Scientist: The binder covers a patch of lysozyme made of several loops, the helical stretches beside them and a little of one strand. It is a nanobody, and both chains are numbered sequentially, with no antibody numbering scheme.

Target sequence: MAKELILDVSHHQDPNNFNWAKLKDEIDLILIRVQYGSNTIDRQYKKFVELAEKHKIPFGHYAYGVFVSSKDAVVEANNFLKRGDSEATVWILDVESDTIESCKNSPLGEASQAFIDTLSKAGKKTGFYYEHLILENMV

Starting nanobody: DVQLQESGGGLVQAGGSLRLSCAASGSISDFELMGWWRQAPGKEREFVARITSQGFTELADSVKGRFTISIDSAENTLALQMNRLKPEDTAVYYCFAYDEGKYWGQGTQVTVSS

A model of the two together, with the target as the first chain:
């Protein structure tokens, strides 16, 4: 089965250092980080969107979760909806080590689902990434 | 480059109150999470309280109803109000913060005498 080639980007990459014409031929989607938590807006995401649109590369968005509860997750999801570009084809919750740590005293699965449900209710195609780490003692 | 400095620790009798403060070298509004952990002699560091940039708080079960965590944006500080202190609250209290990096203060001693 053919796999889609997806490139994840954030402020850790300089959008001006990419060969955008070559990238268009090599990837199926660029996932552009909008935020880390609720207060930290990725400083490069609008430039990535601008260049993806200029070169007609499909793009989506992701948000790195830093929520402590389901209520906090809903706030972060609403921030994500306000900030992201309406042309993004998919909206992803990124669950990684800081998400696991921030949500360690609340059910992570329920909080993550609350985030996803908020996006789905807003009509977005959604999903999430998570670390490949074993989470045996992290609830 | 981010520095956290605790203050307000000291010696207090059981039933008393203390207010801890944590000053940050950068803007406190830049952090996603801030909070307090503590470590008693011979024990592992344990969670006490944390607060998100949006004002959501969590407290350890052992301090619920006695401790309150808050952010003072005007003074650029994190605070922990500790009431009805017990000898078991004796520990070094550490401030922590997240902003993609993780930062810890040096600690301030709280001693509750019986």
């Amino acid at each position: 089965m053919a796999k889609e080639l997806i490139l994840d980007v954030s402020h850790h990459q300089d959008p001006n250092n990419f060969n955008w014409a070559k990238l268009k031929d090599e990837i199926d989607l660029i996932l552009i980080r909008v935020q880390y938590g609720s207060n930290t807006i990725d400083r490069q995401y609008k430039k990535f969107v601008e260049l993806a649109e200029k070169h007609k590369i499909p793009f989506g968005h992701y948000a790195y979760g830093v929520f402590v509860s389901s209520k906090d997750a809903v706030v972060e999801a609403n921030n994500f909806l306000k900030r992201g570009d309406s042309e993004a084809t998919v909206w992803i919750l990124d669950v990684e080590s800081d998400t696991i740590e921030s949500c360690k005293n609340s059910p992570l699965g329920e909080a993550s689902q609350a985030f996803i449900d908020t996006l789905s209710k807003a009509g977005k195609k959604t999903g999430f990434y998570y670390e490949h780490l074993i989470l045996e003692n992290m609830v | 480059d981010v520095q956290l400095q605790e203050s307000g620790g000291g010696l207090v009798q059981a039933g008393g109150s203390l207010r801890l403060s944590c000053a940050a070298s950068g803007s406190i509004s830049d952090f996603e999470l801030m909070g307090w952990w503590r470590q008693a002699p011979g024990k592992e560091r344990e969670f006490v309280a944390r607060i998100t940039s949006q004002g959501f708080t969590e407290l350890a079960d052992s301090v619920k109803g006695r401790f309150t965590i808050s952010i003072d944006s005007a003074e650029n500080t994190l605070a922990l109000q500790m009431n009805r202190l017990k000898p078991e609250d004796t520990a070094v209290y550490y401030c922590f913060a997240y902003d993609e990096g993780k930062y810890w203060g040096q600690g301030t001693q709280v001693t509750v005498s019986s």

What is that surface like?

Colleague: It is mostly polar. The target offers a loop from Y36 to T40, a helix carrying K71, D72 and V75 with V68 nearby, and a stretch from S97 to S106 that includes the acidic D98 and E101. The complexes we discuss are models, so every binding outcome is a prediction rather than a measurement.

Scientist: Each step makes an edit to the best design so far and is compared with it. What does E32N do in the binder's CDR1?

Colleague: It is predicted to leave binding about the same, so E32 stays. The glutamate hydrogen-bonds to the backbone of target S38, N39 and T40, but lies near the like charge of target E76. Asparagine removes that charge, trades the T40 backbone bond for one to Y36 and adds packing on target V66. The two networks seem comparable.

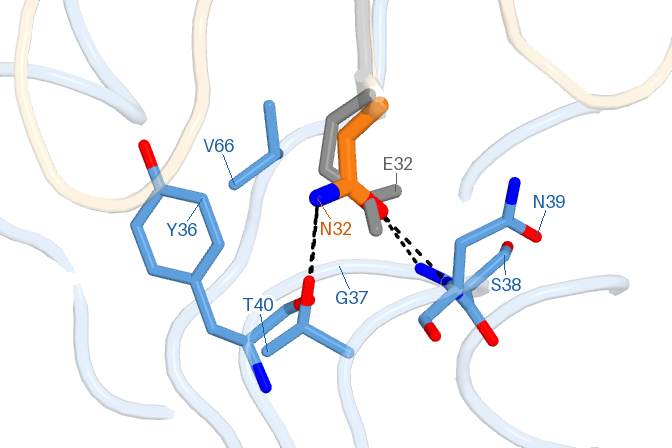
E32N beside the target's Y36 to T40 loop and V66, with the old side chain gray, the new one orange and target residues blue. Each close-up shows one of several predicted models, with close polar atoms joined by dashes; a bond that most other predictions lack is treated as absent in the text.

Scientist: And Q54N, in CDR2?

Colleague: That is predicted to boost binding, and it is carried forward. Glutamine hydrogen-bonds to target S38 and N39 and packs on S38 and V75. The shorter asparagine keeps the S38 bond and gains one to target D72. Some packing is lost, here and at binder L33 and W37, so the benefit may come from bridging the loop and the helix.

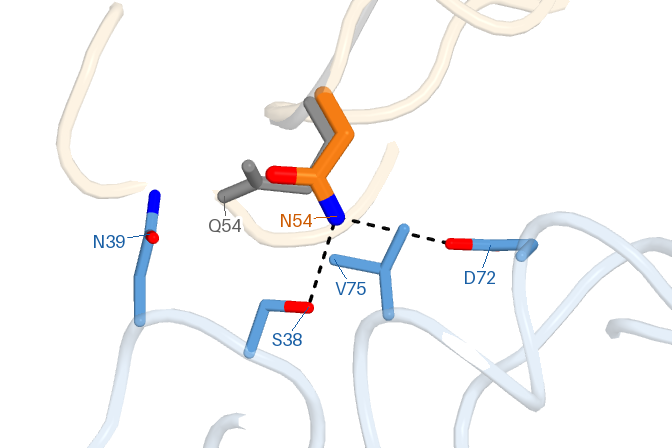
Q54N with target S38, N39, D72 and V75.

Scientist: Staying in CDR2, what about E58Y?

Colleague: It is expected to hurt badly, and the model no longer settles on a reliable complex. In the best design so far, binder E58 hydrogen-bonds to target N105. Tyrosine replaces its carboxylate with an uncharged ring, which may suit this spot poorly, though there are no trustworthy new contacts to check.

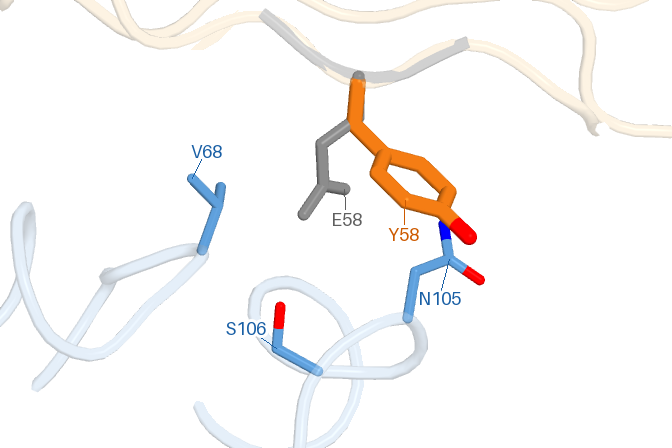
E58Y laid onto the earlier design's pose, near target V68, N105 and S106.

Scientist: How does F56R fare in the same loop?

Colleague: It is predicted to destabilize the complex severely, leaving its arrangement uncertain. Binder F56 lies against target K71, D72 and V75. Arginine could in principle pair with D72, but it gives up the flat, nonpolar ring and brings positive charge toward K71. Either could be the problem.

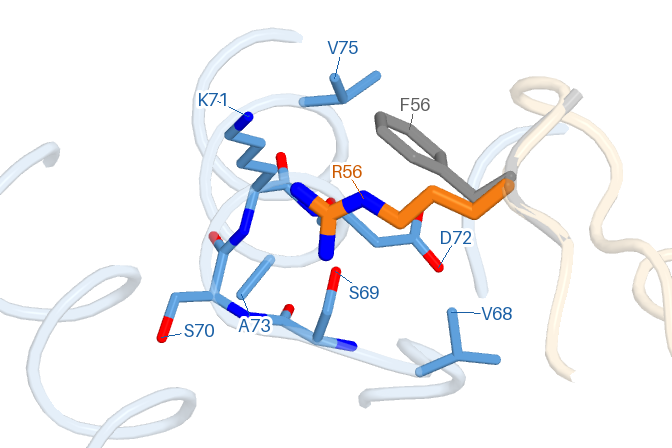
R56 in place of F56, overlaid on the earlier pose beside target V68, K71, D72 and V75.

Scientist: What happens with R50Y, at the start of CDR2?

Colleague: Binding is predicted to diminish sharply, with no dependable placement of the nanobody. Binder R50 hydrogen-bonds to the backbone of target E101 and S102 and packs on S102. Arginine can donate to several carbonyl oxygens at once, which tyrosine's single hydroxyl probably cannot imitate.

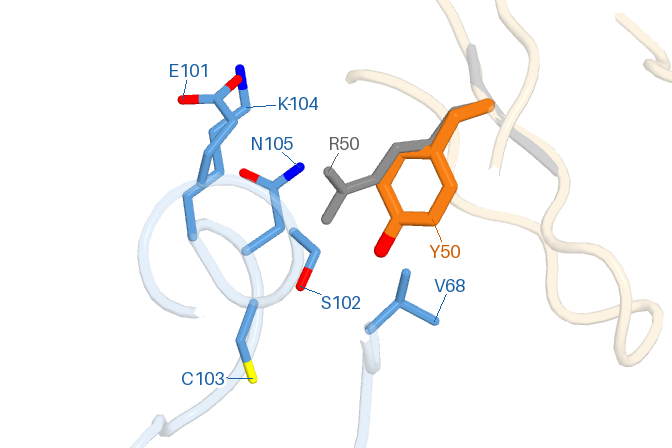
R50Y superimposed on the earlier pose, with target V68 and E101 to N105.

Scientist: Over in CDR3, what does E100S do?

Colleague: That edit is expected to hurt greatly, and no convincing complex emerges. Binder E100 forms a salt bridge with target R33 and rests against target Y36. Serine has neither the charge nor the reach, which suggests that the ion pair is an important anchor.

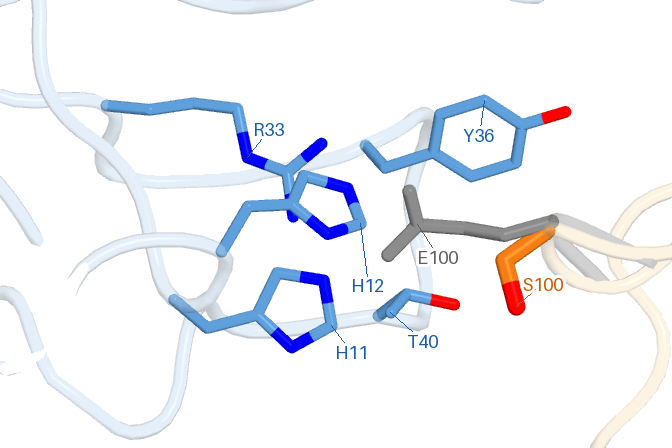
E100S placed on the earlier pose, near target H11, H12, R33, Y36 and T40.

Scientist: Back in CDR2, what about S53D?

Colleague: A large drop in binding is predicted, and the docking becomes unclear. The hydroxyl of binder S53 hydrogen-bonds to target N39. Aspartate is larger and charged, and its side chain can only accept hydrogen bonds, so it may fit poorly against this loop.

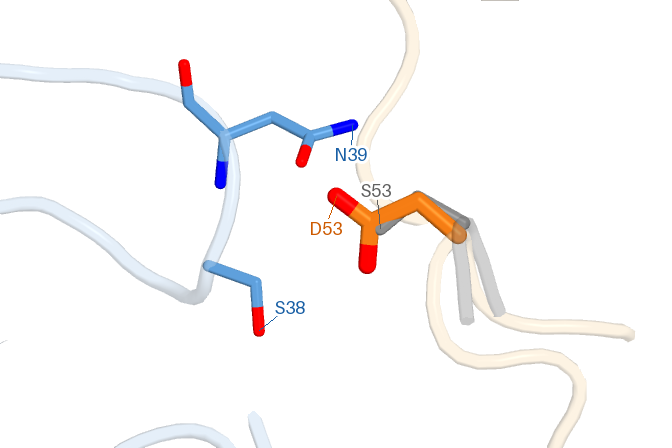
S53D mapped onto the earlier pose beside target S38 and N39.

Scientist: And R50K?

Colleague: It is predicted to destabilize the complex strongly, again without a credible pose. Lysine keeps the positive charge but offers one amino group in place of arginine's broad guanidinium. Together with the tyrosine result, this suggests that the backbone around target E101 and S102 needs arginine's reach and arrangement of donors.

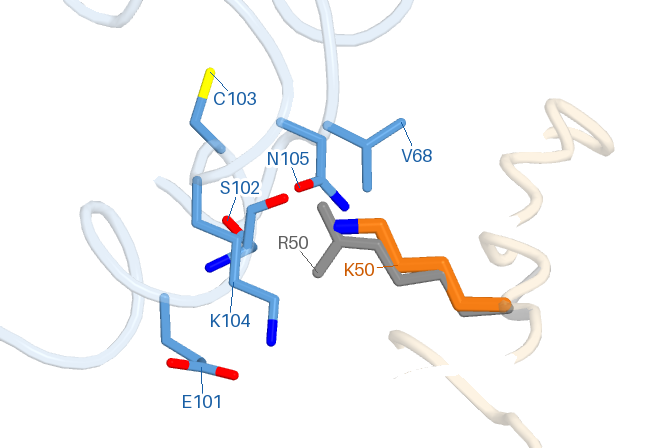
R50K laid onto the earlier pose, facing target V68 and E101 to N105.

Scientist: What comes of K102N, in the binder's CDR3?

Colleague: It is expected to hurt a great deal, and the model cannot place the binder with confidence. Binder K102 makes a salt bridge with target D98. The shorter, neutral asparagine cannot, so this charge pair probably helps hold CDR3 in place.

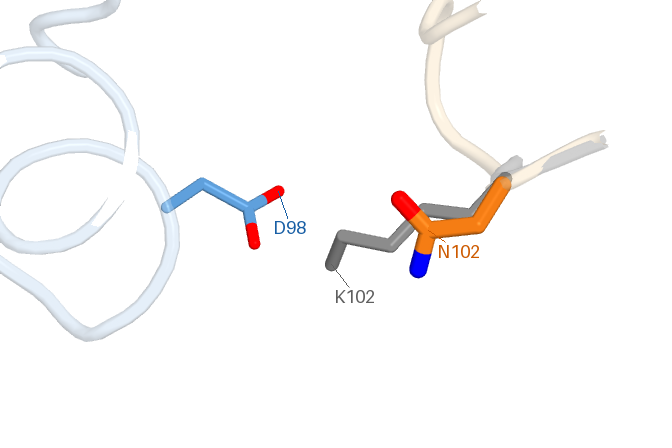
Binder edit K102N overlaid on the earlier pose, next to target D98.

Scientist: How about E58L?

Colleague: Binding is predicted to diminish steeply, and the pose is again in doubt. Leucine is close to glutamate in size but cannot hydrogen-bond to target N105. Bulk alone therefore seems unlikely to explain the tyrosine result, since both replacements remove the carboxylate.

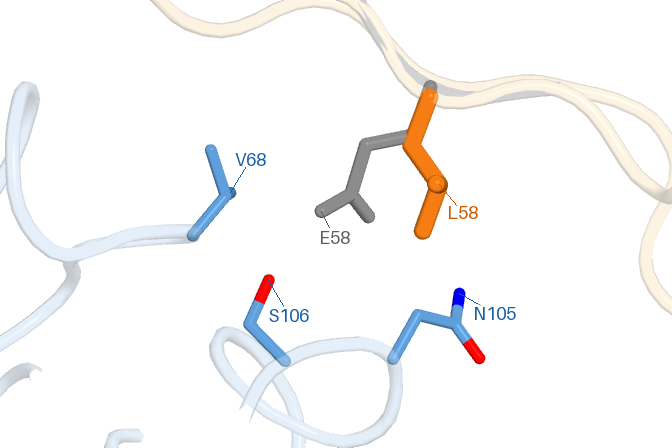
E58L superimposed on the earlier pose, with target V68, N105 and S106.

Scientist: What does Y98L do in the binder's CDR3?

Colleague: It is expected to help, and it joins Q54N in the best design so far. Tyrosine packs only on target E101, whereas leucine touches target D98, E101 and S102. Other packing appears too: binder F96 on target E101, binder E32 on target V66 and binder S53 on target N39. The smaller side chain may let the surfaces settle closer together.

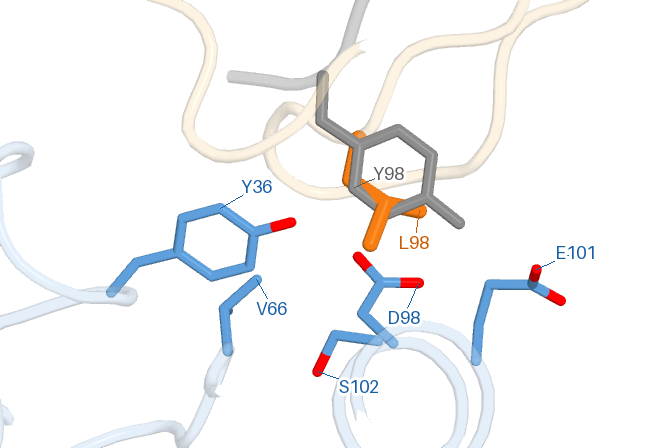
Binder edit Y98L among target Y36, V66, D98, E101 and S102.

Scientist: And F56Y?

Colleague: No real change in binding is predicted, so phenylalanine stays. Here it packs on target K71 and D72, while tyrosine shifts to target V68. Binder N54 loses its bond to target D72, and binder L98 its contact with target D98. Given the arginine result, an aromatic ring may matter more than its exact placement.

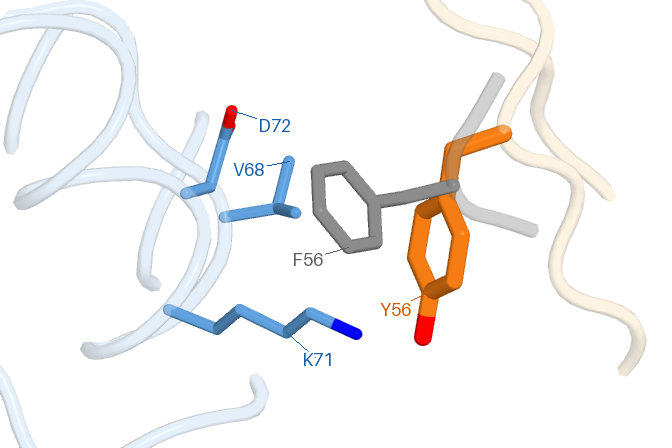
F56Y with target V68, K71 and D72.

Scientist: What about T52S, also in CDR2?

Colleague: It is predicted to boost binding substantially, and it is kept. Both residues pack on target V68, but serine also hydrogen-bonds to target D72. Binder R50 now packs on target C103 and bonds to target S106 and the K104 backbone, and binder E32 no longer sits close to target E76. Binder E58 loses its bond to target N105, and binder S53 some packing. Dropping threonine's methyl group plausibly lets CDR2 seat better.

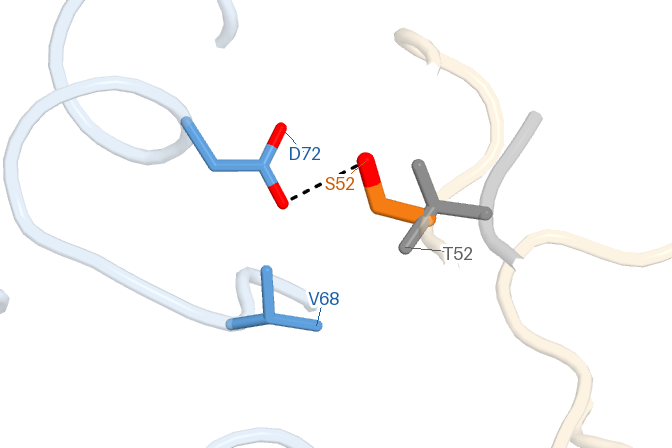
T52S beside target V68 and D72.

Scientist: With that in place, how does S53G fare?

Colleague: It is expected to hurt, so serine stays. Glycine still hydrogen-bonds to target N39 through its backbone, but it has no hydroxyl and may make the loop more flexible. Taken with the aspartate result, this points to a small, neutral, polar side chain.

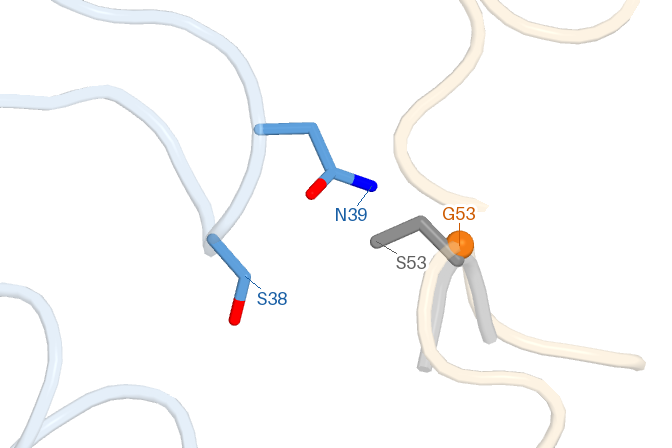
S53G next to target S38 and N39.

Scientist: What does E58A do?

Colleague: It is predicted to diminish binding. By now binder E58 packs on target V68, while alanine only grazes target S106. Binder L98 also loses contact with target S102, and the backbone of binder G101 loses its bond to target D98. Alanine may be too short to support this side of the interface.

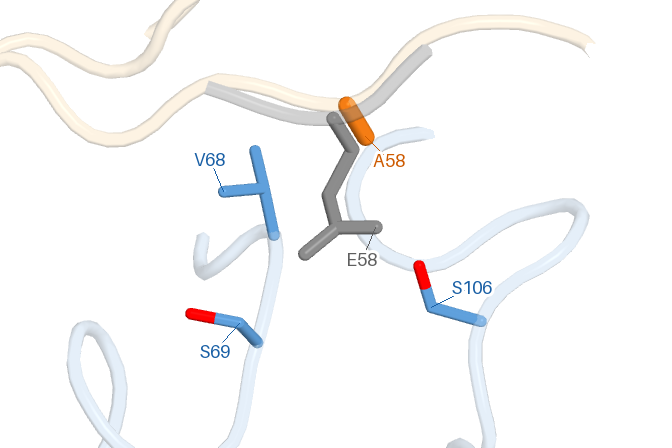
E58A near target V68, S69 and S106.

Scientist: And E58L, now that the binder carries Y98L and T52S?

Colleague: It is predicted to destabilize the complex markedly. Leucine packs on target N105 instead of V68. Binder R50 loses its contacts with target C103 and S106, and binder S53 its bond to target N39. Glutamate is favored even without its N105 bond, so that bond cannot be the whole explanation. Its charge might help position R50, but the contacts do not establish this.

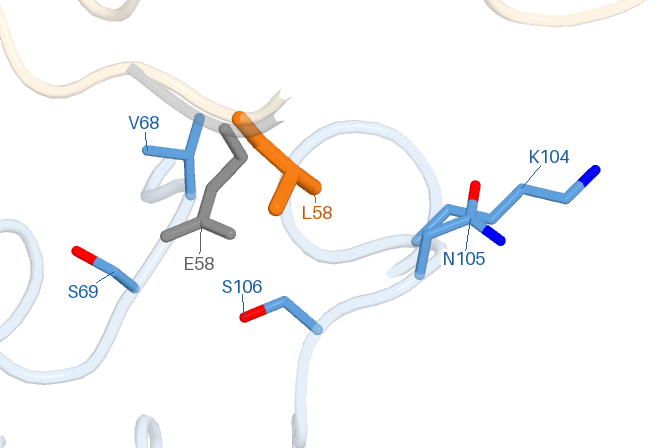
E58L with target V68, S69, K104, N105 and S106.

Scientist: What happens with L98I in the binder?

Colleague: That is expected to hurt. Isoleucine touches only target E101, giving up leucine's contacts with target D98 and S102. Hydrogen bonds from binder S53, G101 and K102 disappear as well. The two side chains are equal in size, so branching next to the backbone probably gives a poorer fit.

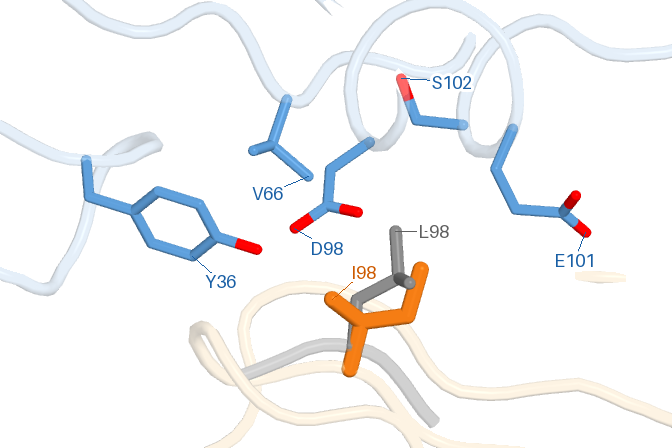
Binder edit L98I among target Y36, V66, D98, E101 and S102.

Scientist: And L98R?

Colleague: Binding is predicted to diminish, so leucine stays. Arginine gains a salt bridge with target D98 and a hydrogen bond to target Y36, and the CDR1 backbone gains bonds to target N39. But it loses packing on target E101 and S102, binder R50 lets go of target C103 and the K104 backbone, and binder E32 again approaches target E76. The new polar contacts seem to cost fit elsewhere.

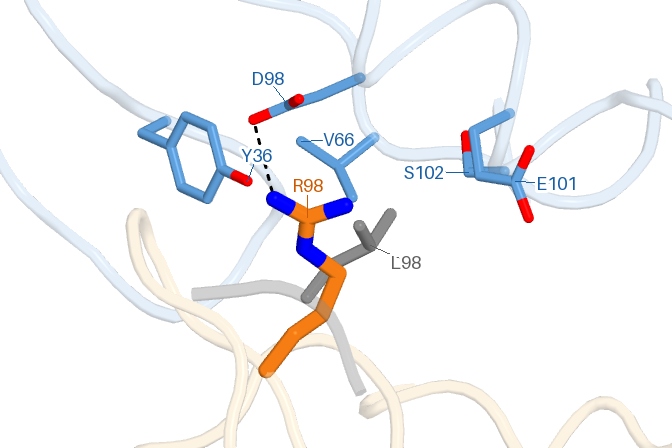
Binder edit L98R with target Y36, V66, D98, E101 and S102.

Scientist: Which design comes out best overall?

Colleague: The one with T52S+Q54N+Y98L. It is predicted to bind far better than the starting nanobody, and its interface is modelled with confidence.

Final nanobody: DVQLQESGGGLVQAGGSLRLSCAASGSISDFELMGWWRQAPGKEREFVARISSNGFTELADSVKGRFTISIDSAENTLALQMNRLKPEDTAVYYCFALDEGKYWGQGTQVTVSS

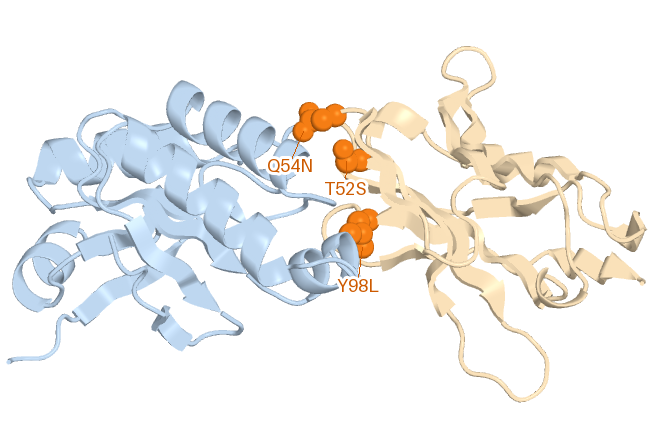
The whole final complex, with the target pale blue, the binder pale orange and the side chains that differ from the start as orange spheres.

Scientist: So what does this target want from a binder?

Colleague: The predictions favor keeping the charged anchors: binder E100 against target R33, binder K102 against target D98, and arginine at binder 50 along the target's S102 to S106 stretch. Glutamate at binder 58 is preferred to every replacement tried. Small polar side chains suit CDR2, with binder S52 and N54 bonding to target D72 and binder S53 to target N39. Binder 56 takes phenylalanine or tyrosine, binder 32 takes glutamate or asparagine, and binder 98 does best with leucine against target D98, E101 and S102.

The predictions argue against neutralizing the CDR3 salt bridges, substituting lysine or tyrosine at binder 50, putting aspartate or glycine at binder 53, or placing arginine at binder 56 or 98. On this surface, they favor slightly smaller side chains at binder 52, 54 and 98, with the charged anchors around them left intact.